Biochemist: The target is a DUF4097 domain-containing protein from Paenibacillus elgii: MLCACTKLQNIQDLWTKQVNIQKSIKPDQIDTIVLDGNNAETVEITQGNSDEILIHLSGNASSKIADGVNVNAETSANTLTLGIHPLDGSENGVTLSDLNLTIQLPEKRWSSIHAKATHGNLHVARIKTDELLLNTSSGSIKTEKLETGKLELTTKYGAALVSSIQGDSIALQTQTGNIEASDFKAKPSPSIQRTVPLN

The starting binder is a nanobody, numbered sequentially along its chain rather than by an antibody scheme: QVQLVESGGGLVQAGGSLRLSCTASGRTIDDYVMAWFRQAPGKEREFLATVSISGRNTYYMDSVKGRFTISRDKGKNTVYLQMDSLKPEDTAVYYCTALGDPDEDSEYWGQGTQVTVSS

Predicted structure:
Amino acid sequence: MLCACTKLQNIQDLWTKQVNIQKSIKPDQIDTIVLDGNNAETVEITQGNSDEILIHLSGNASSKIADGVNVNAETSANTLTLGIHPLDGSENGVTLSDLNLTIQLPEKRWSSIHAKATHGNLHVARIKTDELLLNTSSGSIKTEKLETGKLELTTKYGAALVSSIQGDSIALQTQTGNIEASDFKAKPSPSIQRTVPLN
Amino acid sequence: QVQLVESGGGLVQAGGSLRLSCTASGRTIDDYVMAWFRQAPGKEREFLATVSISGRNTYYMDSVKGRFTISRDKGKNTVYLQMDSLKPEDTAVYYCTALGDPDEDSEYWGQGTQVTVSS
């Protein structure tokens, strides 16, 4: 029950509900993760201690959508596709969400991990994969302690930060924001790219 | 349609402070990432800062980090830019922007407010 007796309470507290969704998925033959983190404020992908893929969606969502928010997980061949569902705004445009998505992966070398977050921050740590592709627009991307073949980080209005990486090819792109790379070891020569806005 | 109106600009001495406001009408900006840009005469438009939908995550360009603070008041349909330790090179028209889904090309811009910093 929302308490109206205070009259001084922040109106956003009256329009949101808590979300706490947990799933576990057996990795079986999965070697590829495709994650659509649209409408999450943060997306974190890390190596966990379980032999299962652990997914945790938590935070607050608009009361309009909170009861219908879930994590969609679909497996086809060797690919696990993850997304947050449903995330449609209302016709009035009053949709408040403050969702955090955490994926903990079993320790193994993945073939490919692709993650998007349109307006959210992406954090990937302690992952081994042949290919890691991370894309956001209005958020920052931070990676650390990676072992990859190909690493690509792309954002528009945020930073691309990499530390403690071993990889064959590294591409970092932002239209605005800092590009920082440190503590990397690459057998071939890595490349680091910075995109400056064309005004 | 979102209509953004900036206010709070004006003339201020170097070292001074101003607080810019950006108020939306027509529809809420509570589900948009909000940003501030500026454009000085004869220069390209410069991105300054963003604030997340929740208001808890911010990002600043190095040129303003530590001096400018972006914030939002959820439910008041308003975004702020607190500008401290102002310098003459901060003189510009300041724009508030609602950043939409890149796939829909839905960026909304205000008309701007002038900030002039005298030495």

Where do they meet?

Structural biologist: Every structure and outcome here is computed, not measured. The site spans target strands and loops. The binder's CDR2 sits against the target's Glu41 and Asp98, its CDR1 reaches His119 and Ser138, and its framework phenylalanines and CDR3 gather around Tyr157.

Biochemist: What does the first mutant do, with V33L in CDR1 and T50S in CDR2?

Structural biologist: It is computed to be unfavorable. Val33 packs against the target's His119 and Ser138, while Thr50 grazes Tyr157. The mutant has no reliable pose, so its contacts are unknown, though leucine may fit the valine's space poorly.

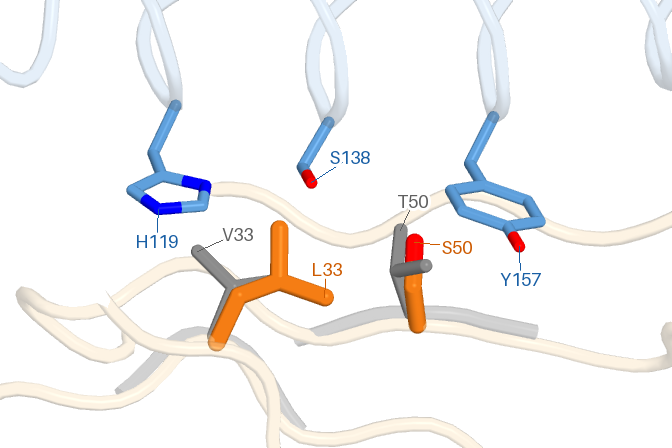
V33L and T50S overlaid on the earlier pose near His119, Ser138 and Tyr157, with old side chains gray, new ones orange and target residues blue. The close-ups each come from a single predicted structure, whose polar contacts are dashed; only those that persist from model to model count as bonds in the text.

Biochemist: What about V33I, with R56S in CDR2?

Structural biologist: That is predicted to be damaging, and the pose is again uncertain. Isoleucine adds bulk beside the target's His119, and serine cannot reproduce Arg56's salt bridge to the target's Asp98. Either could matter.

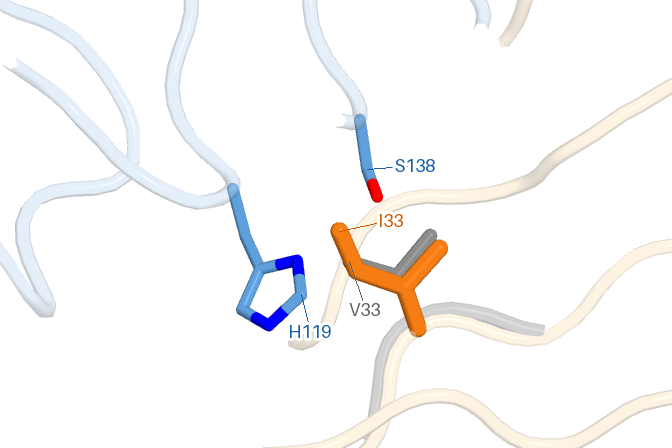
V33I overlaid on the earlier pose, beside the target's His119 and Ser138.

Biochemist: And two CDR2 edits, I53P and R56G?

Structural biologist: The pair is predicted to be harmful, with no clear placement on the target. Ile53 only brushes the target's Glu41 and Ser97, but proline restricts the loop's backbone, and glycine gives up the charge that pairs with Asp98.

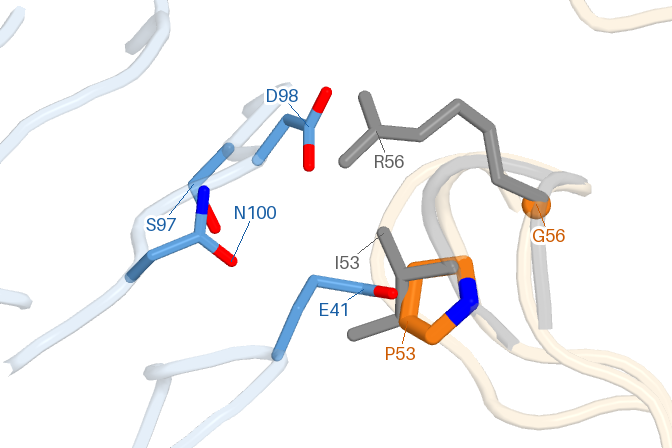
I53P and R56G overlaid on the earlier pose, near the target's Glu41, Ser97, Asp98 and Asn100.

Biochemist: How does T50E fare with E107D in CDR3?

Structural biologist: It is computed to be unfavorable, and no dependable pose emerges. Glu107 forms a salt bridge with the target's Lys156 and a hydrogen bond with Tyr157, which a shorter aspartate might miss. Glutamate at 50 could also bury a charge beside that tyrosine.

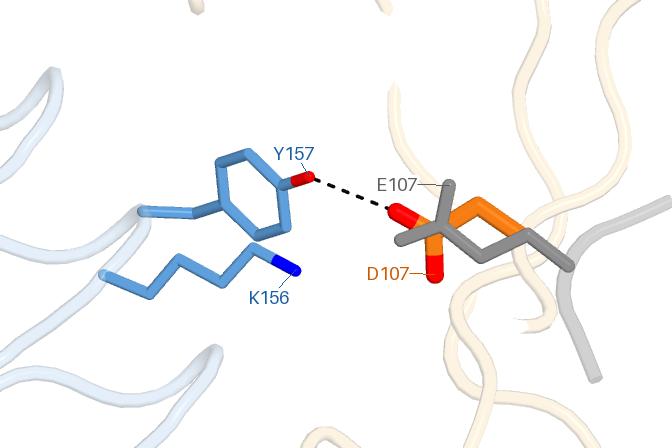
E107D with the target's Lys156 and Tyr157.

Biochemist: Suppose we take R27T in CDR1 and S54Y in CDR2.

Structural biologist: This mutant is predicted to be damaging. Arg27 has no lasting target contact, whereas Ser54 hydrogen bonds to the target's Glu41 through backbone and side chain and packs against Asp98. Tyrosine may crowd that spot, although the new pose is too uncertain to tell.

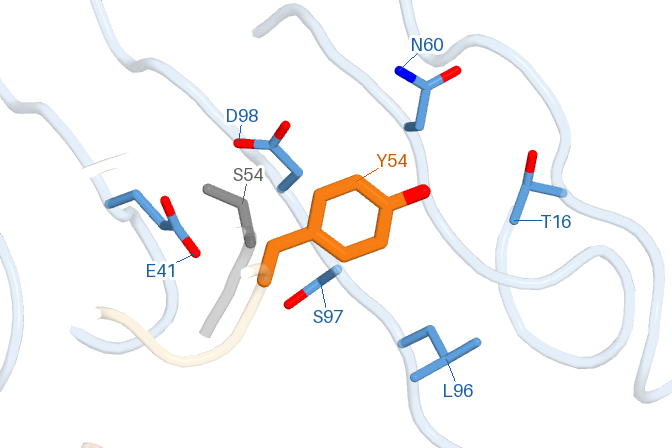
S54Y among target residues including Glu41, Leu96, Ser97 and Asp98.

Biochemist: What happens with D31N in CDR1 and S52I in CDR2?

Structural biologist: They are predicted to be tolerated, scarcely differing from the start, but the binder sits differently. Ser52's hydrogen bond to the target's Glu41 gives way to isoleucine packing against Leu96, Ser97 and Asp98, perhaps an even trade. Residue 31 shifts from grazing the target's Gly93 and Thr95 to grazing Asn60. Neither edit is kept.

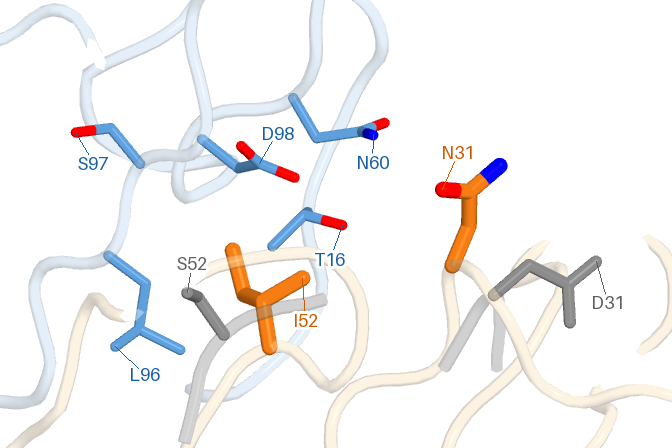
S52I and D31N, with the old binder overlaid on the new pose, near the target's Asn60, Leu96, Ser97 and Asp98.

Biochemist: And R56G together with L99F in CDR3?

Structural biologist: That combination is computed to be unfavorable and cannot be placed with confidence. The side chain that pairs with the target's Asp98 is gone, and phenylalanine may be too large where Leu99 rests against the target's Tyr157.

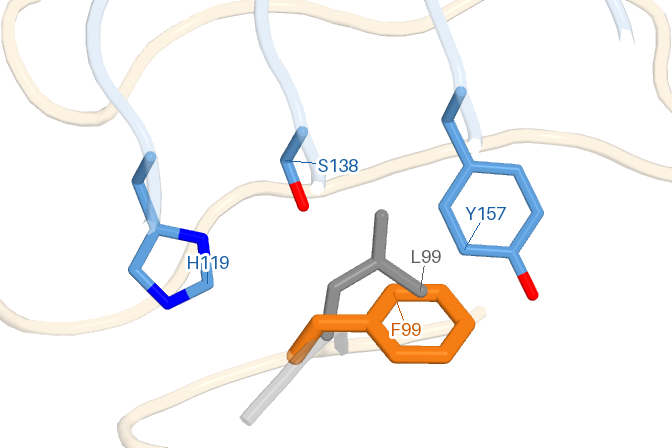
L99F overlaid on the earlier pose, near the target's His119, Ser138 and Tyr157.

Biochemist: What about prolines in two loops, I53P and L99P?

Structural biologist: They are predicted to be harmful, leaving the pose unresolved. Ile53 touches little, but Leu99 packs against the target's Tyr157. Proline offers less reach and no backbone NH, so either loop might be distorted.

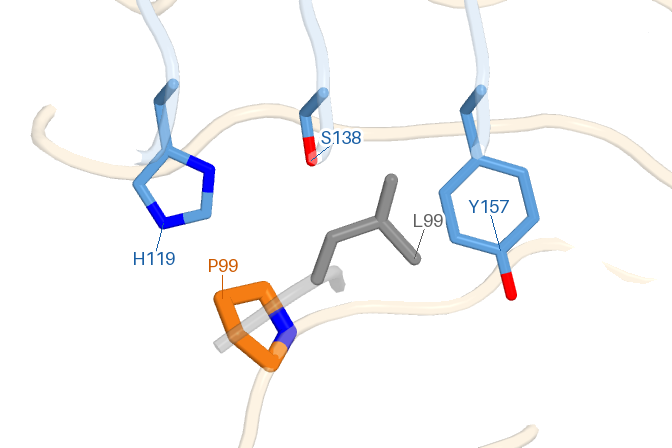
L99P overlaid on the earlier pose, near the target's His119, Ser138 and Tyr157.

Biochemist: How about S54Y with P102A in CDR3?

Structural biologist: The result is computed to be unfavorable, without a trustworthy pose. Alanine trims the ring that rests on the target's Thr118. Both mutants carrying Tyr54 do poorly, which casts suspicion on bulk beside the target's Glu41.

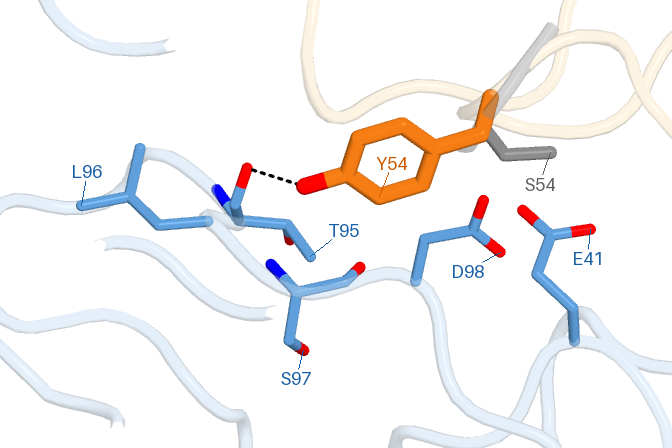
S54Y beside the target's Glu41 and the stretch from Thr95 to Asp98.

Biochemist: What do I53L and S54N do, side by side in CDR2?

Structural biologist: Modest as they look, they are predicted to be damaging, and no firm pose appears. Leucine rearranges a side chain that hardly meets the target. Asparagine can still hydrogen bond, but perhaps not with the geometry serine offers the target's Glu41. The starting nanobody remains the best design so far.

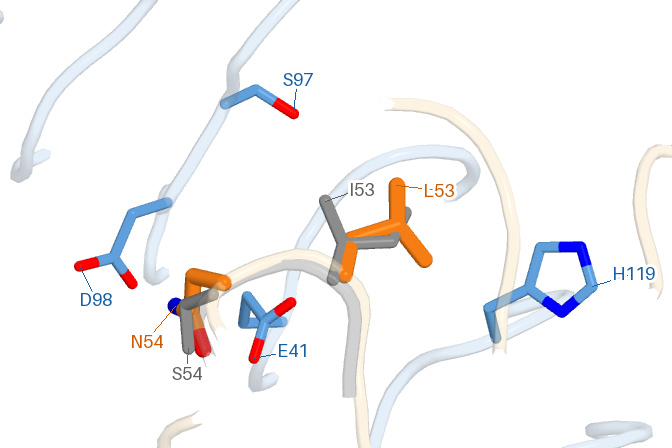
S54N and I53L overlaid on the earlier pose, near the target's Glu41, Ser97, Asp98 and His119.

Biochemist: And T50F with I53R, also in CDR2?

Structural biologist: This mutant is computed to be highly favorable and becomes the best design so far. Where threonine only grazed the target's Tyr157, Phe50 packs against it, Ser138 and Gly139. Arg53 turns a glancing touch into a hydrogen bond to the target's Asn38 backbone, plus one from its own backbone to Glu41. Pro102 loses its packing on the target's Thr118. The ring plausibly fills space that serine or glutamate could not, while arginine reaches polar partners, but their contributions cannot be separated.

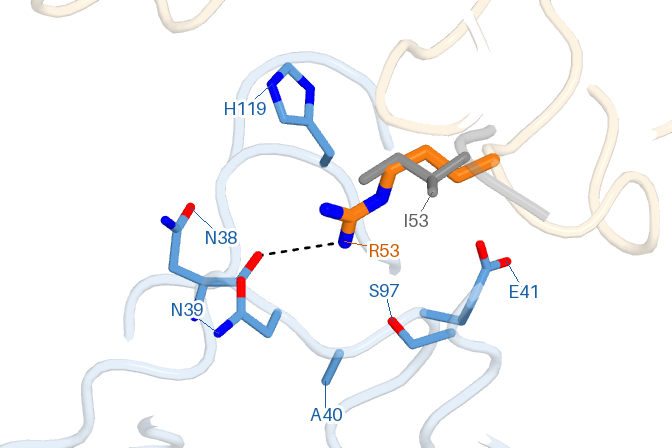
I53R near the target's Asn38, Asn39, Ala40 and Glu41.

Biochemist: From that design, what about R53S with D103Y in CDR3?

Structural biologist: It is predicted to be severely damaging, with no credible pose. Serine lacks Arg53's reach to the target's Asn38, and tyrosine removes the charge of Asp103, which in this design forms a salt bridge with the target's Lys116.

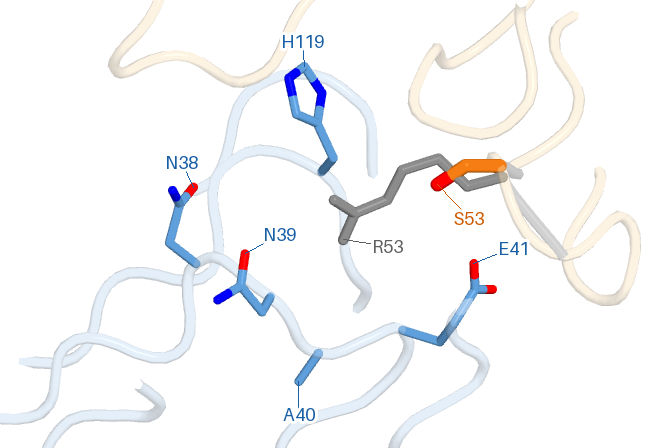
R53S overlaid on the earlier pose, near the target's Asn38, Asn39 and Glu41.

Biochemist: What comes of D30G in CDR1 with E107D?

Structural biologist: The pair is predicted to be helpful, giving a new best design so far. Asp30 has no stable target contact, and glycine just brushes the target's Ser97. Asp107 gives up the glutamate's links to the target's Lys156 and Tyr157, so the contacts don't explain the gain. Those links look dispensable here, which hints that T50E was the trouble earlier, though the background differs.

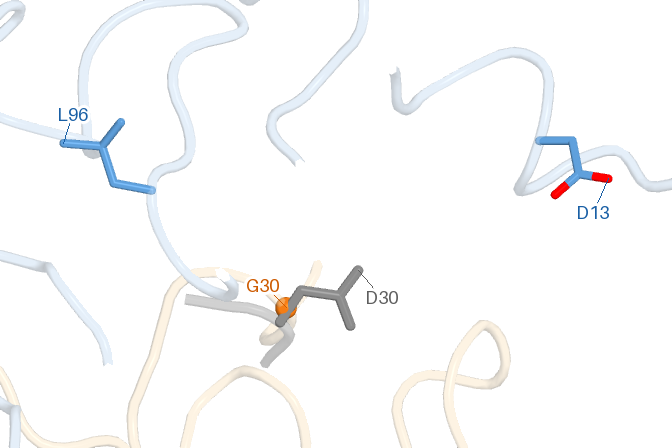
D30G near the target's Asp13 and Leu96.

Biochemist: And S54K with D101Y in CDR3?

Structural biologist: That is computed to be strongly unfavorable, and the pose becomes unreliable. Asp101 only skims the target's His119, while Ser54 hydrogen bonds to Glu41. Lysine might seem suited to the target's Glu41 and Asp98, but as with tyrosine and asparagine, size may be the obstacle. Tyr101 could contribute too.

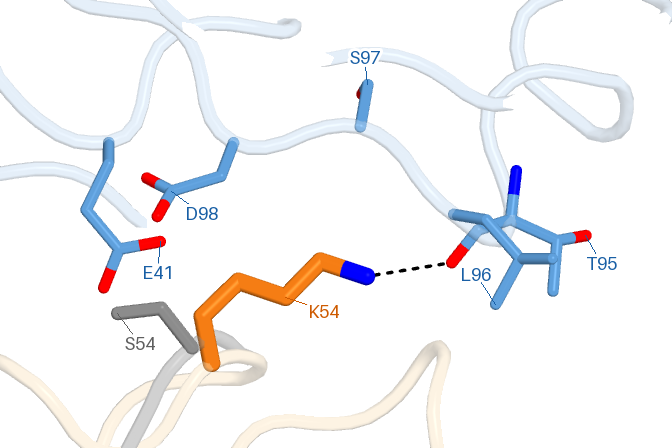
S54K near the target's Glu41, Ser97 and Asp98.

Biochemist: How does R56G do alongside Y59Q, also in CDR2?

Structural biologist: It is predicted to be very harmful, with no convincing pose. Besides forfeiting the salt bridge to the target's Asp98, it removes Tyr59, which lies across the target's Gly158, Ala159 and Gly177 and hydrogen bonds to the Asn178 backbone. Flexible, polar glutamine probably covers that patch poorly.

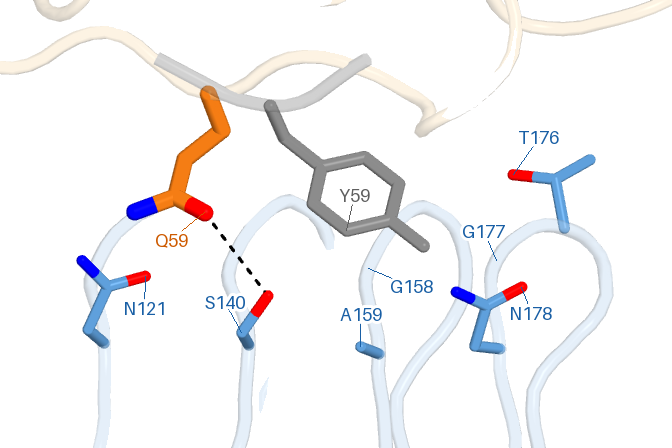
Y59Q near the target's Gly158, Ala159, Gly177 and Asn178.

Biochemist: What about D31N with Y59F?

Structural biologist: This mutant is predicted to be advantageous and takes over as the best design so far. Phe59 keeps the ring's packing without the hydrogen bond to the target's Asn178, suggesting the ring matters more than the hydroxyl. Asp31 only skirts the target's Gly89, Val94 and Thr95, whereas Asn31 packs against Thr95 and hydrogen bonds to its backbone. The binder's Thr28 also gains packing on Val94. Asparagine can donate a hydrogen bond where aspartate cannot, but it brought no gain alongside S52I, so any benefit may depend on the pose.

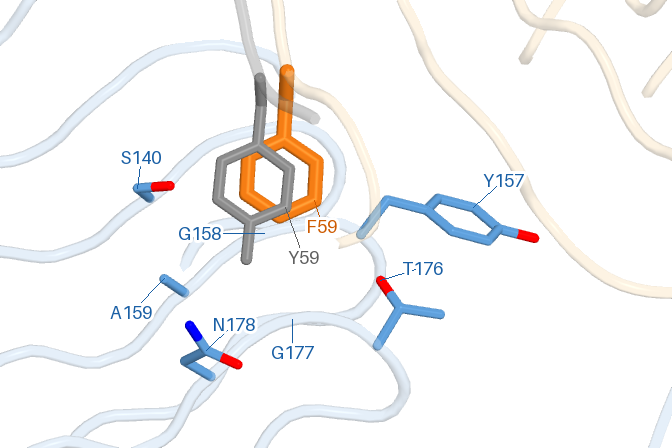
Y59F near the target's Gly158, Ala159, Gly177 and Asn178.

Biochemist: And G100Y with D105E, both in CDR3?

Structural biologist: They are computed to be unfavorable and are not kept. Residue 100 hydrogen bonds through its backbone to the target's His119 as either glycine or tyrosine, and neither acid at 105 holds a target contact. The contacts leave this decline unexplained.

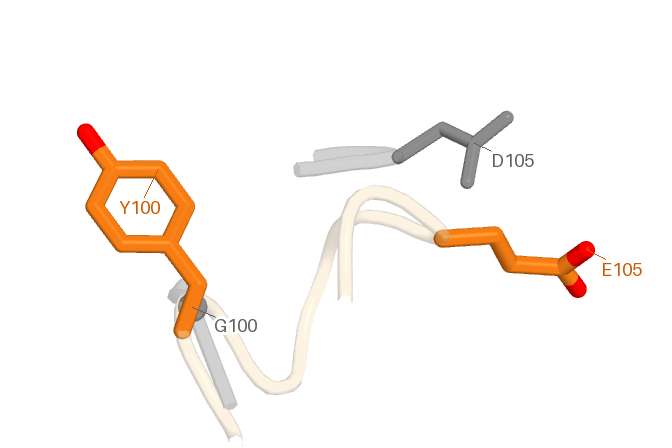
G100Y and D105E, with no target residue near enough to be drawn.

Biochemist: Which design comes out best overall?

Structural biologist: The one carrying D30G, D31N, T50F, I53R, Y59F and E107D. It is predicted to be far better than the start, with a confidently modelled interface: QVQLVESGGGLVQAGGSLRLSCTASGRTIGNYVMAWFRQAPGKEREFLAFVSRSGRNTFYMDSVKGRFTISRDKGKNTVYLQMDSLKPEDTAVYYCTALGDPDEDSDYWGQGTQVTVSS

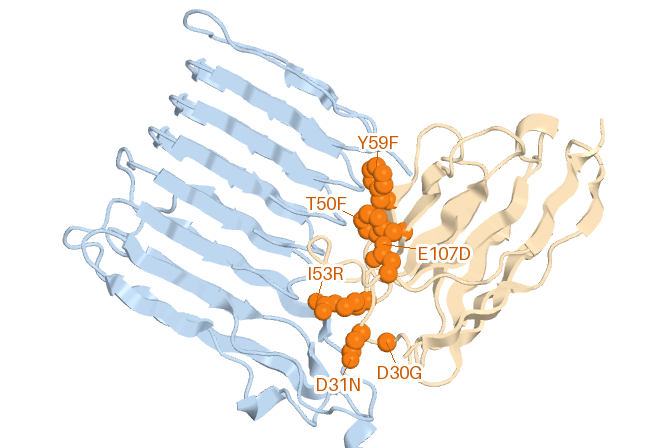
The whole final complex, with the target pale blue, the binder pale orange and side chains that differ from the start as orange spheres.

Biochemist: So what does this target want from a binder?

Structural biologist: The predictions favor hydrophobic cover around the target's Tyr157, supplied by the binder's Phe37, Phe47, Phe50 and Leu99, with another aromatic ring at 59 over the target's Gly158, Ala159 and Gly177. Around the target's Glu41, they favor compact hydrogen bonding from Ser52, Ser54 and Asn57. Arginines flank that network: in the final model, Arg53 bonds to the target's Asn39, and Arg56 to Asp98 and Asn100. Valine at 33 suits the target's His119 and Ser138, and asparagine at 31 suits the Thr95 backbone.

They disfavor mutants that enlarge 33 or 54, remove either arginine, put proline at 53 or 99, or place serine or glutamate at 50 or glutamine at 59. The hydroxyl at 59 and the salt bridge from 107 appear expendable. Because every mutant carries two edits, these preferences for individual positions remain inferences.